# Shaping a nanobody to a bacterial LuxR-type domain

The target was a bacterial HTH luxR-type domain-containing protein.

Target sequence: MKEWTLSPLEKTCLRWISRGRTVAEIASLEGKSVADIEGYLQRALAALEVRSTEEAIAKANLSEPE

Starting nanobody (VHH): EVQLVESGGGLVQAGGSLRLSCAASGFTFSSSFMYWYRQAPGKQRVVVASIDSGGSAEYSNSVKGRFTISRDNAKNTVYLQMNSLKPEDTAVYYCARVVLRGGRVTHHWGQGTQVTVSS

The predicted pose of the binder on its target:
Amino acid sequence: MKEWTLSPLEKTCLRWISRGRTVAEIASLEGKSVADIEGYLQRALAALEVRSTEEAIAKANLSEPE
Amino acid sequence: EVQLVESGGGLVQAGGSLRLSCAASGFTFSSSFMYWYRQAPGKQRVVVASIDSGGSAEYSNSVKGRFTISRDNAKNTVYLQMNSLKPEDTAVYYCARVVLRGGRVTHHWGQGTQVTVSS
Repeated sequence: MKEWTLSPLEKTCLRWISRGRTVAEIASLEGKSVADIEGYLQRALAALEVRSTEEAIAKANLSEPE
Repeated sequence: EVQLVESGGGLVQAGGSLRLSCAASGFTFSSSFMYWYRQAPGKQRVVVASIDSGGSAEYSNSVKGRFTISRDNAKNTVYLQMNSLKPEDTAVYYCARVVLRGGRVTHHWGQGTQVTVSS
């Protein structure tokens, strides 16, 4: 358990994805390059042992109630 | 086309060290995060180390303090220095590049290099 811990930035990127933002939009919002945002998301998915951002959001319970 | 070629595996006694290398081509290596995965017999392939484009590394708890990932962007090469090896580190080690497209990842794997740690 807890083999990996998501960083705050990785969680933030997943949260933006759950709200429908594209990687390019997240890069602009966070002041990072597209490659960096892709990397944070990839690392989050690897840490959660999932293959999609949809699965990551569900597993990390980051879906926004609306 | 993406190519990843791992080398440096072998048979080593517990407590020993090995250094793995991965030569990469076919993508912009200097801006990519790079990963080492391993697959023990009968187990799923899991990430053990990652390194961002600037050289900042993350590790699984099982290898932290014993393994060091590094990169040489001039040589398009990523390394894994493995110290204080244990029999439970026995696995095929894979260098990986990960691509995120449409919210899904795909992995580009090398062929893998076998590491066997004997007691």

All structures and outcomes here were computed predictions, untested by experiment. Residues are numbered sequentially along each chain, not by an antibody scheme.

The starting binder used both its CDR loops and its framework. From CDR1, F33 and Y35 lay against a target helix bearing G39, Y40, Q42 and R43. In CDR3, V98 and L100 met target Q42 and L41, while G103 and V105 formed backbone hydrogen bonds with target T53 and R51. Framework residues V47, S60, N61 and S62 gathered around the target's N-terminal segment.

## F to V at position 33, R to P at position 101

Binder F33 rested on target G39, Y40 and R43, whereas R101 in CDR3 had no steady partner. When both mutations were applied, predicted binding went down. No reliable pose emerged. Valine may have covered too little of the helix, or proline may have distorted the loop.

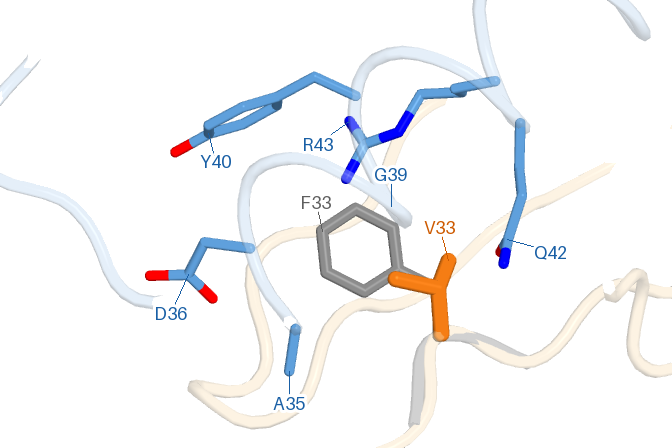
Position 33 with the old F in gray and the new V in orange, overlaid on the earlier pose beside target G39, Y40 and R43 in blue. Only one of the repeated predictions is pictured each time, with dashes for its possible hydrogen bonds; the text follows the consensus of the predictions, so the two can differ.

## E to D at position 58, V to I at position 98

E58 in CDR2 lay against target W4 and R43, and binder V98 held target Q42 through packing and a backbone hydrogen bond. The predicted consequence for complex formation was a large loss. The variant could not be placed with confidence, leaving the cause unresolved.

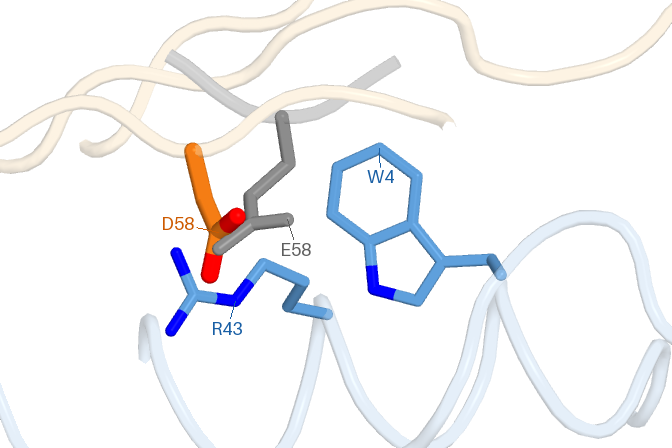
E to D at binder position 58, near target W4 and R43.

## F to N at position 33, E to D at position 58

Both original binder residues touched target R43. Modelled binding with this pair worsened greatly, and the pose was uncertain. A small polar amide was plausibly a poor substitute for the ring, although neither mutation was isolated.

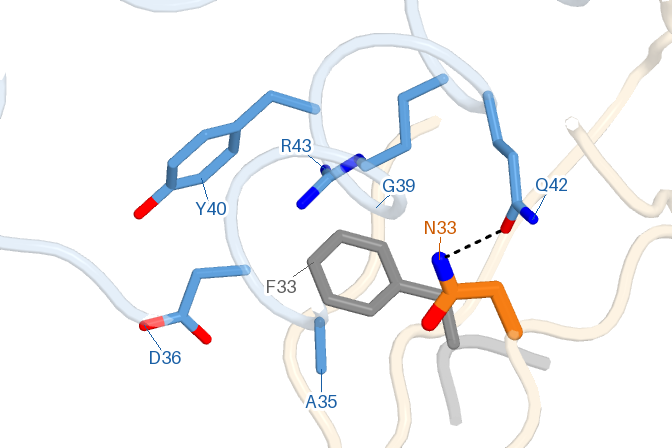
F to N at binder position 33, near target G39, Y40 and R43.

## S to T at position 53, Y to M at position 59

In CDR2, S53 only grazed target D36, and Y59 only grazed target W4. Carrying both mutations, the binder was predicted to attach more firmly, and it became the best design so far. The new side chains remained just as peripheral, so their contacts did not explain the gain.

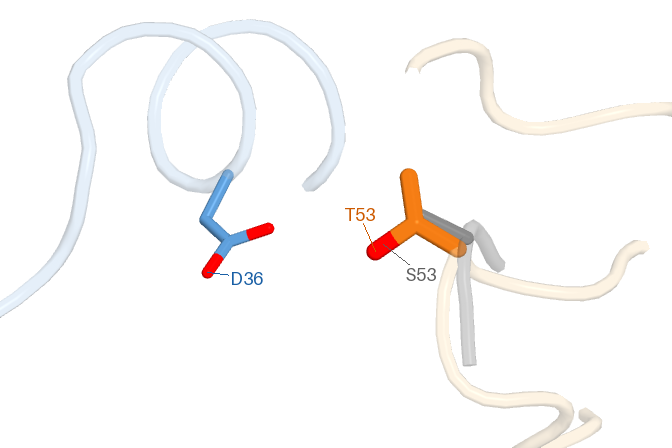
S to T at binder position 53, near target D36.

## E to Y at position 58, V to Y at position 98

Binder E58 now formed a salt bridge with target R43, close to the like charge of target E10, while binder V98 still met target Q42. As for the two tyrosines, the binder ended up binding far worse in the model. With no dependable pose, crowding and loss of the salt bridge were only possible explanations.

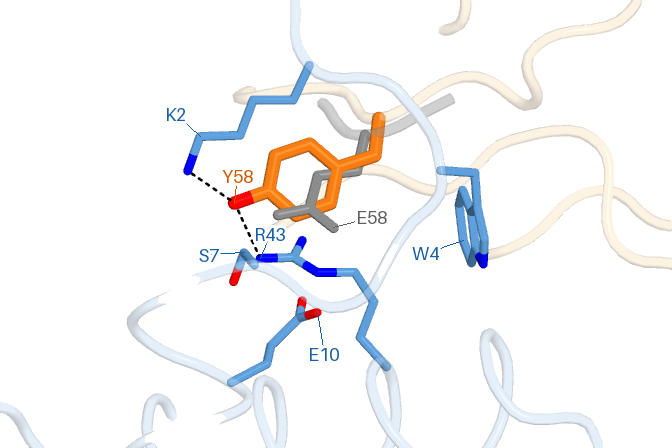
E to Y at binder position 58, near target W4, E10 and R43.

## F to P at position 33

The binder's ring still covered target G39, Y40 and R43. When proline alone was introduced, predicted binding fell sharply, and no pose could be trusted. Proline removes both the aromatic surface and a backbone NH, so packing and local structure may each have suffered.

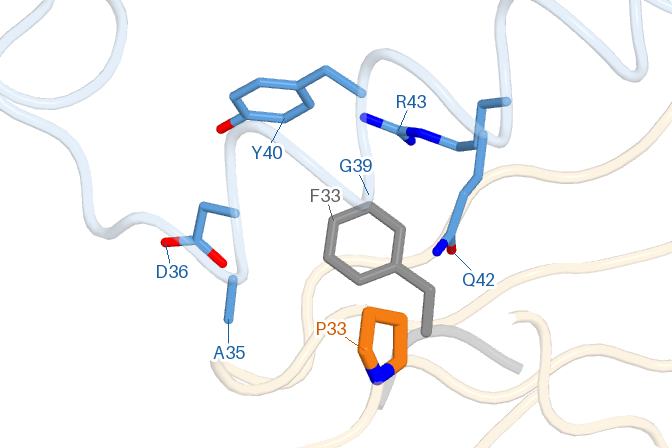
F to P at binder position 33, near target G39, Y40 and R43.

## D to Y at position 52

D52 in CDR2 made only glancing contact with target R43. The mutation brought a large computed loss in complex formation, with no settled pose. Tyrosine may have been too bulky, or the negative charge may have been useful near the arginine.

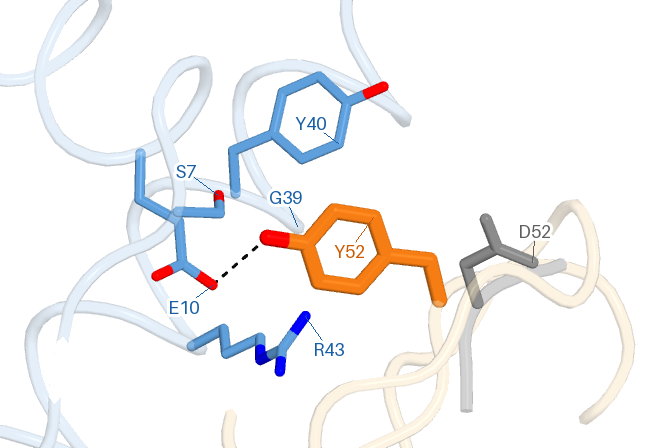
D to Y at binder position 52, near target E10, Y40 and R43.

## S to K at position 31, V to I at position 98

S31 in CDR1 brushed target A35, and binder V98 sat against target Q42. Predicted binding with these mutations improved, and both were carried forward. The new residues kept the same contacts, while binder S56 lost a backbone hydrogen bond to target R43. Isoleucine may have packed more fully, or lysine may have suited the nearby acidic residues of the target, but the contacts established neither.

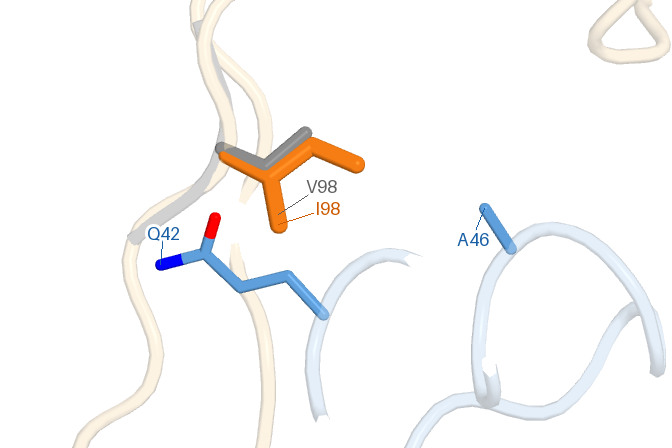
V to I at binder position 98, near target Q42 and A46.

## M to F at position 59, R to K at position 104

Binder M59 scarcely reached target W4, and R104 in CDR3 leaned on target S52, near the positive target R51. Carrying this pair, the binder was expected to attach less firmly. Binder F59 stayed marginal, and K104 only skimmed target R51 and S52. The lost packing may have mattered, even though binder G103 gained a hydrogen bond to target T53.

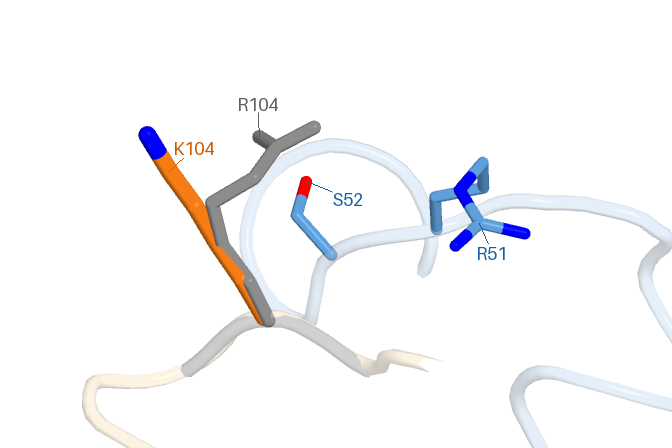
R to K at binder position 104, near target R51 and S52.

## F to Y at position 33, S to W at position 50

Binder F33 by now also reached target D36, and S50 in CDR2 touched target R43. As for these larger side chains, predicted binding ended up about as before, and they were not kept.

Binder W50 spread across target W4, R43 and A47, and binder S62 gained a backbone hydrogen bond to target E3. However, binder Y33 retained only target G39, and binder E58 stopped packing against target R43. The gains and losses may have cancelled.

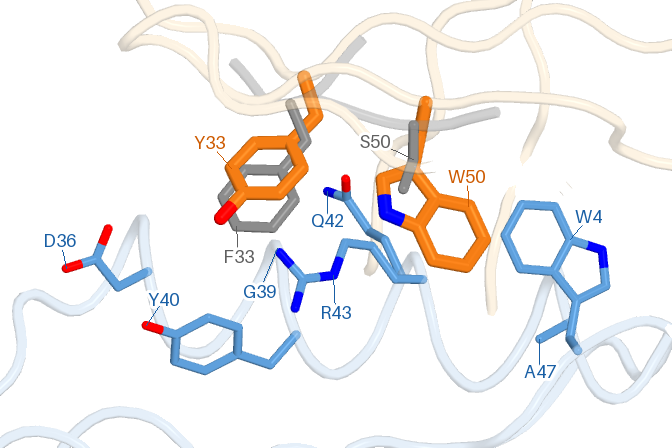
F to Y at binder position 33 and S to W at position 50, near target W4, G39, R43 and A47.

## Y to H at position 35, G to Y at position 103

Binder Y35 hydrogen-bonded to target Q42 and the backbone of target R43, and binder G103 paired with the backbone of target T53. When both were replaced, predicted binding dropped steeply.

Binder Y103 kept its backbone bond and added packing, as did binder S50, E58 and L100. Binder H35 still touched target R43 but made neither hydrogen bond, and binder V47 lost one to target W4. Histidine was probably too short to stand in for tyrosine, though replacing glycine may also have strained CDR3.

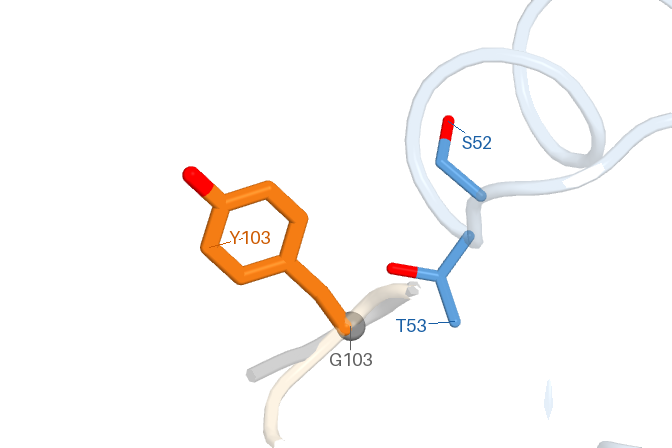
G to Y at binder position 103, near target S52 and T53.

## F to Q at position 33, E to W at position 58

Binder F33 covered the target helix from D36 to R43, and binder E58 paired with that arginine. The modelled consequence for the complex was a large loss. The pose changed, with binder Q33 hydrogen-bonding to target D36 and binder W58 resting on target S7 and P8. These contacts apparently could not replace the original arrangement around the arginine.

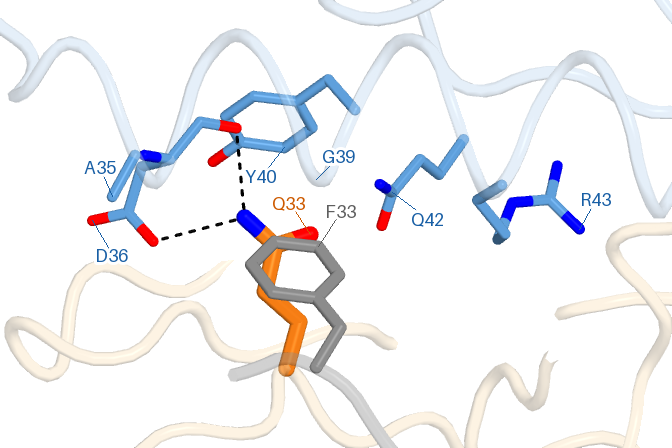
F to Q at binder position 33, near target D36, G39 and R43.

## D to S at position 52, R to E at position 104

Binder D52 lay at the fringe of target R43, and binder R104 rested on target S52 beside target R51. Computed binding with these mutations worsened. Both new residues made only faint contact. Reversing the charge produced no salt bridge to target R51 and gave up packing, which may have contributed to the decline.

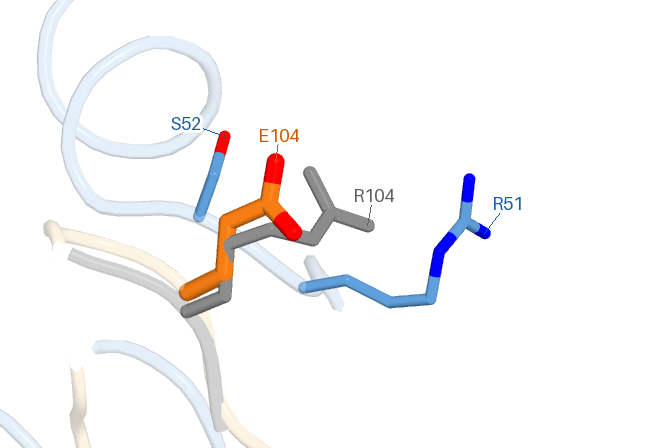
R to E at binder position 104, near target R51 and S52.

## Y to W at position 35, H to Q at position 107

Binder Y35 engaged target Q42 and R43, while H107 in CDR3 hardly met target R51. Carrying both mutations, the binder was predicted to attach far less firmly, and no convincing pose was found. Tryptophan's bulk and lack of a hydroxyl seemed the likelier cause, although this was not tested alone.

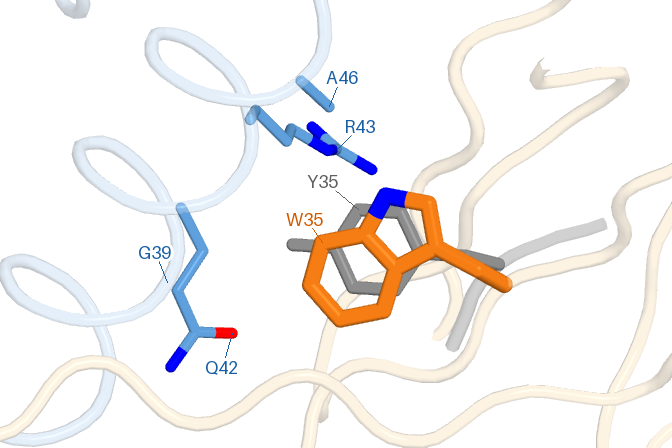
Y to W at binder position 35, near target Q42 and R43.

## E to D at position 58

Binder E58 still formed its salt bridge with target R43, near target E10. As for shortening it, the binder ended up with better predicted binding, and the mutation was kept.

Binder D58 gave up the salt bridge and lay against target W4, still near target E10. Binder S56 regained its backbone hydrogen bond to target R43, and binder L100 reached target E38. The shorter side chain may have let the arginine settle against CDR2. Its earlier appearance in two much poorer variants suggested that this benefit depended on the surrounding sequence.

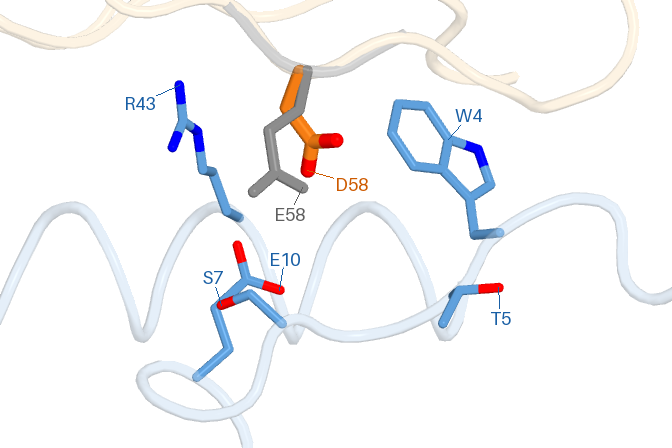
E to D at binder position 58, near target W4, E10 and R43.

## D to E at position 58, M to Y at position 59

These mutations restored two starting residues, at sites where binder D58 pressed on target W4 and binder M59 grazed it. The predicted consequence for complex formation was a loss. The salt bridge returned, but binder S50 and S56 lost their hydrogen bonds to target R43. Those bonds may have been worth more than the ion pair, although a contribution from position 59 could not be excluded.

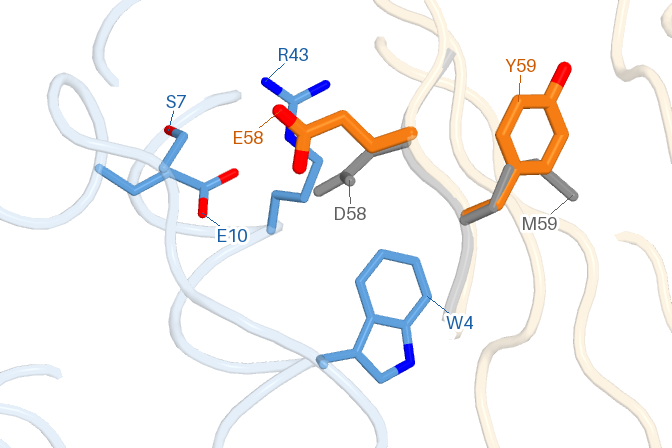
D to E at binder position 58 and M to Y at position 59, near target W4, E10 and R43.

## The resulting design and the target's preferences

The best design overall carried S to K at position 31, S to T at position 53, E to D at position 58, Y to M at position 59 and V to I at position 98. Its predicted binding was far better than that of the start, with moderate confidence in the interface.

Final sequence: EVQLVESGGGLVQAGGSLRLSCAASGFTFSKSFMYWYRQAPGKQRVVVASIDTGGSADMSNSVKGRFTISRDNAKNTVYLQMNSLKPEDTAVYYCARIVLRGGRVTHHWGQGTQVTVSS

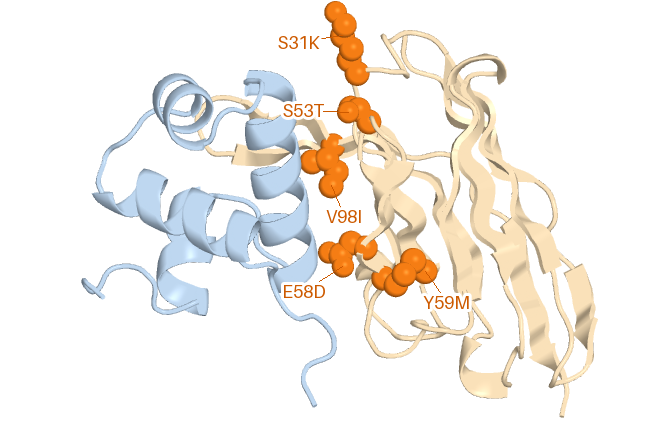
The whole final complex, with the target pale blue, the binder pale orange and side chains that differ from the start as orange spheres.

The predictions favored a binder with phenylalanine at position 33 to cover the target helix and tyrosine at 35 to hydrogen-bond with target Q42. Small polar residues at binder positions 50 and 56 held target R43, with a short acid at 58 against target W4. In CDR3, aliphatic I98, L100 and V105 supplied packing, R104 rested on target S52, and backbone bonds secured target R51 and T53. Framework V47 and S60 through S62 held the target's N-terminus, though they were never varied.

The predictions disfavored variants with nonaromatic residues at binder position 33, histidine or tryptophan at 35, large aromatics at 58, or replacements for D52 or R104, mostly on the evidence of paired mutations. Context mattered too: binder D58 and I98 together were strongly disfavored in the starting sequence, yet both belonged to the best design alongside K31, T53 and M59.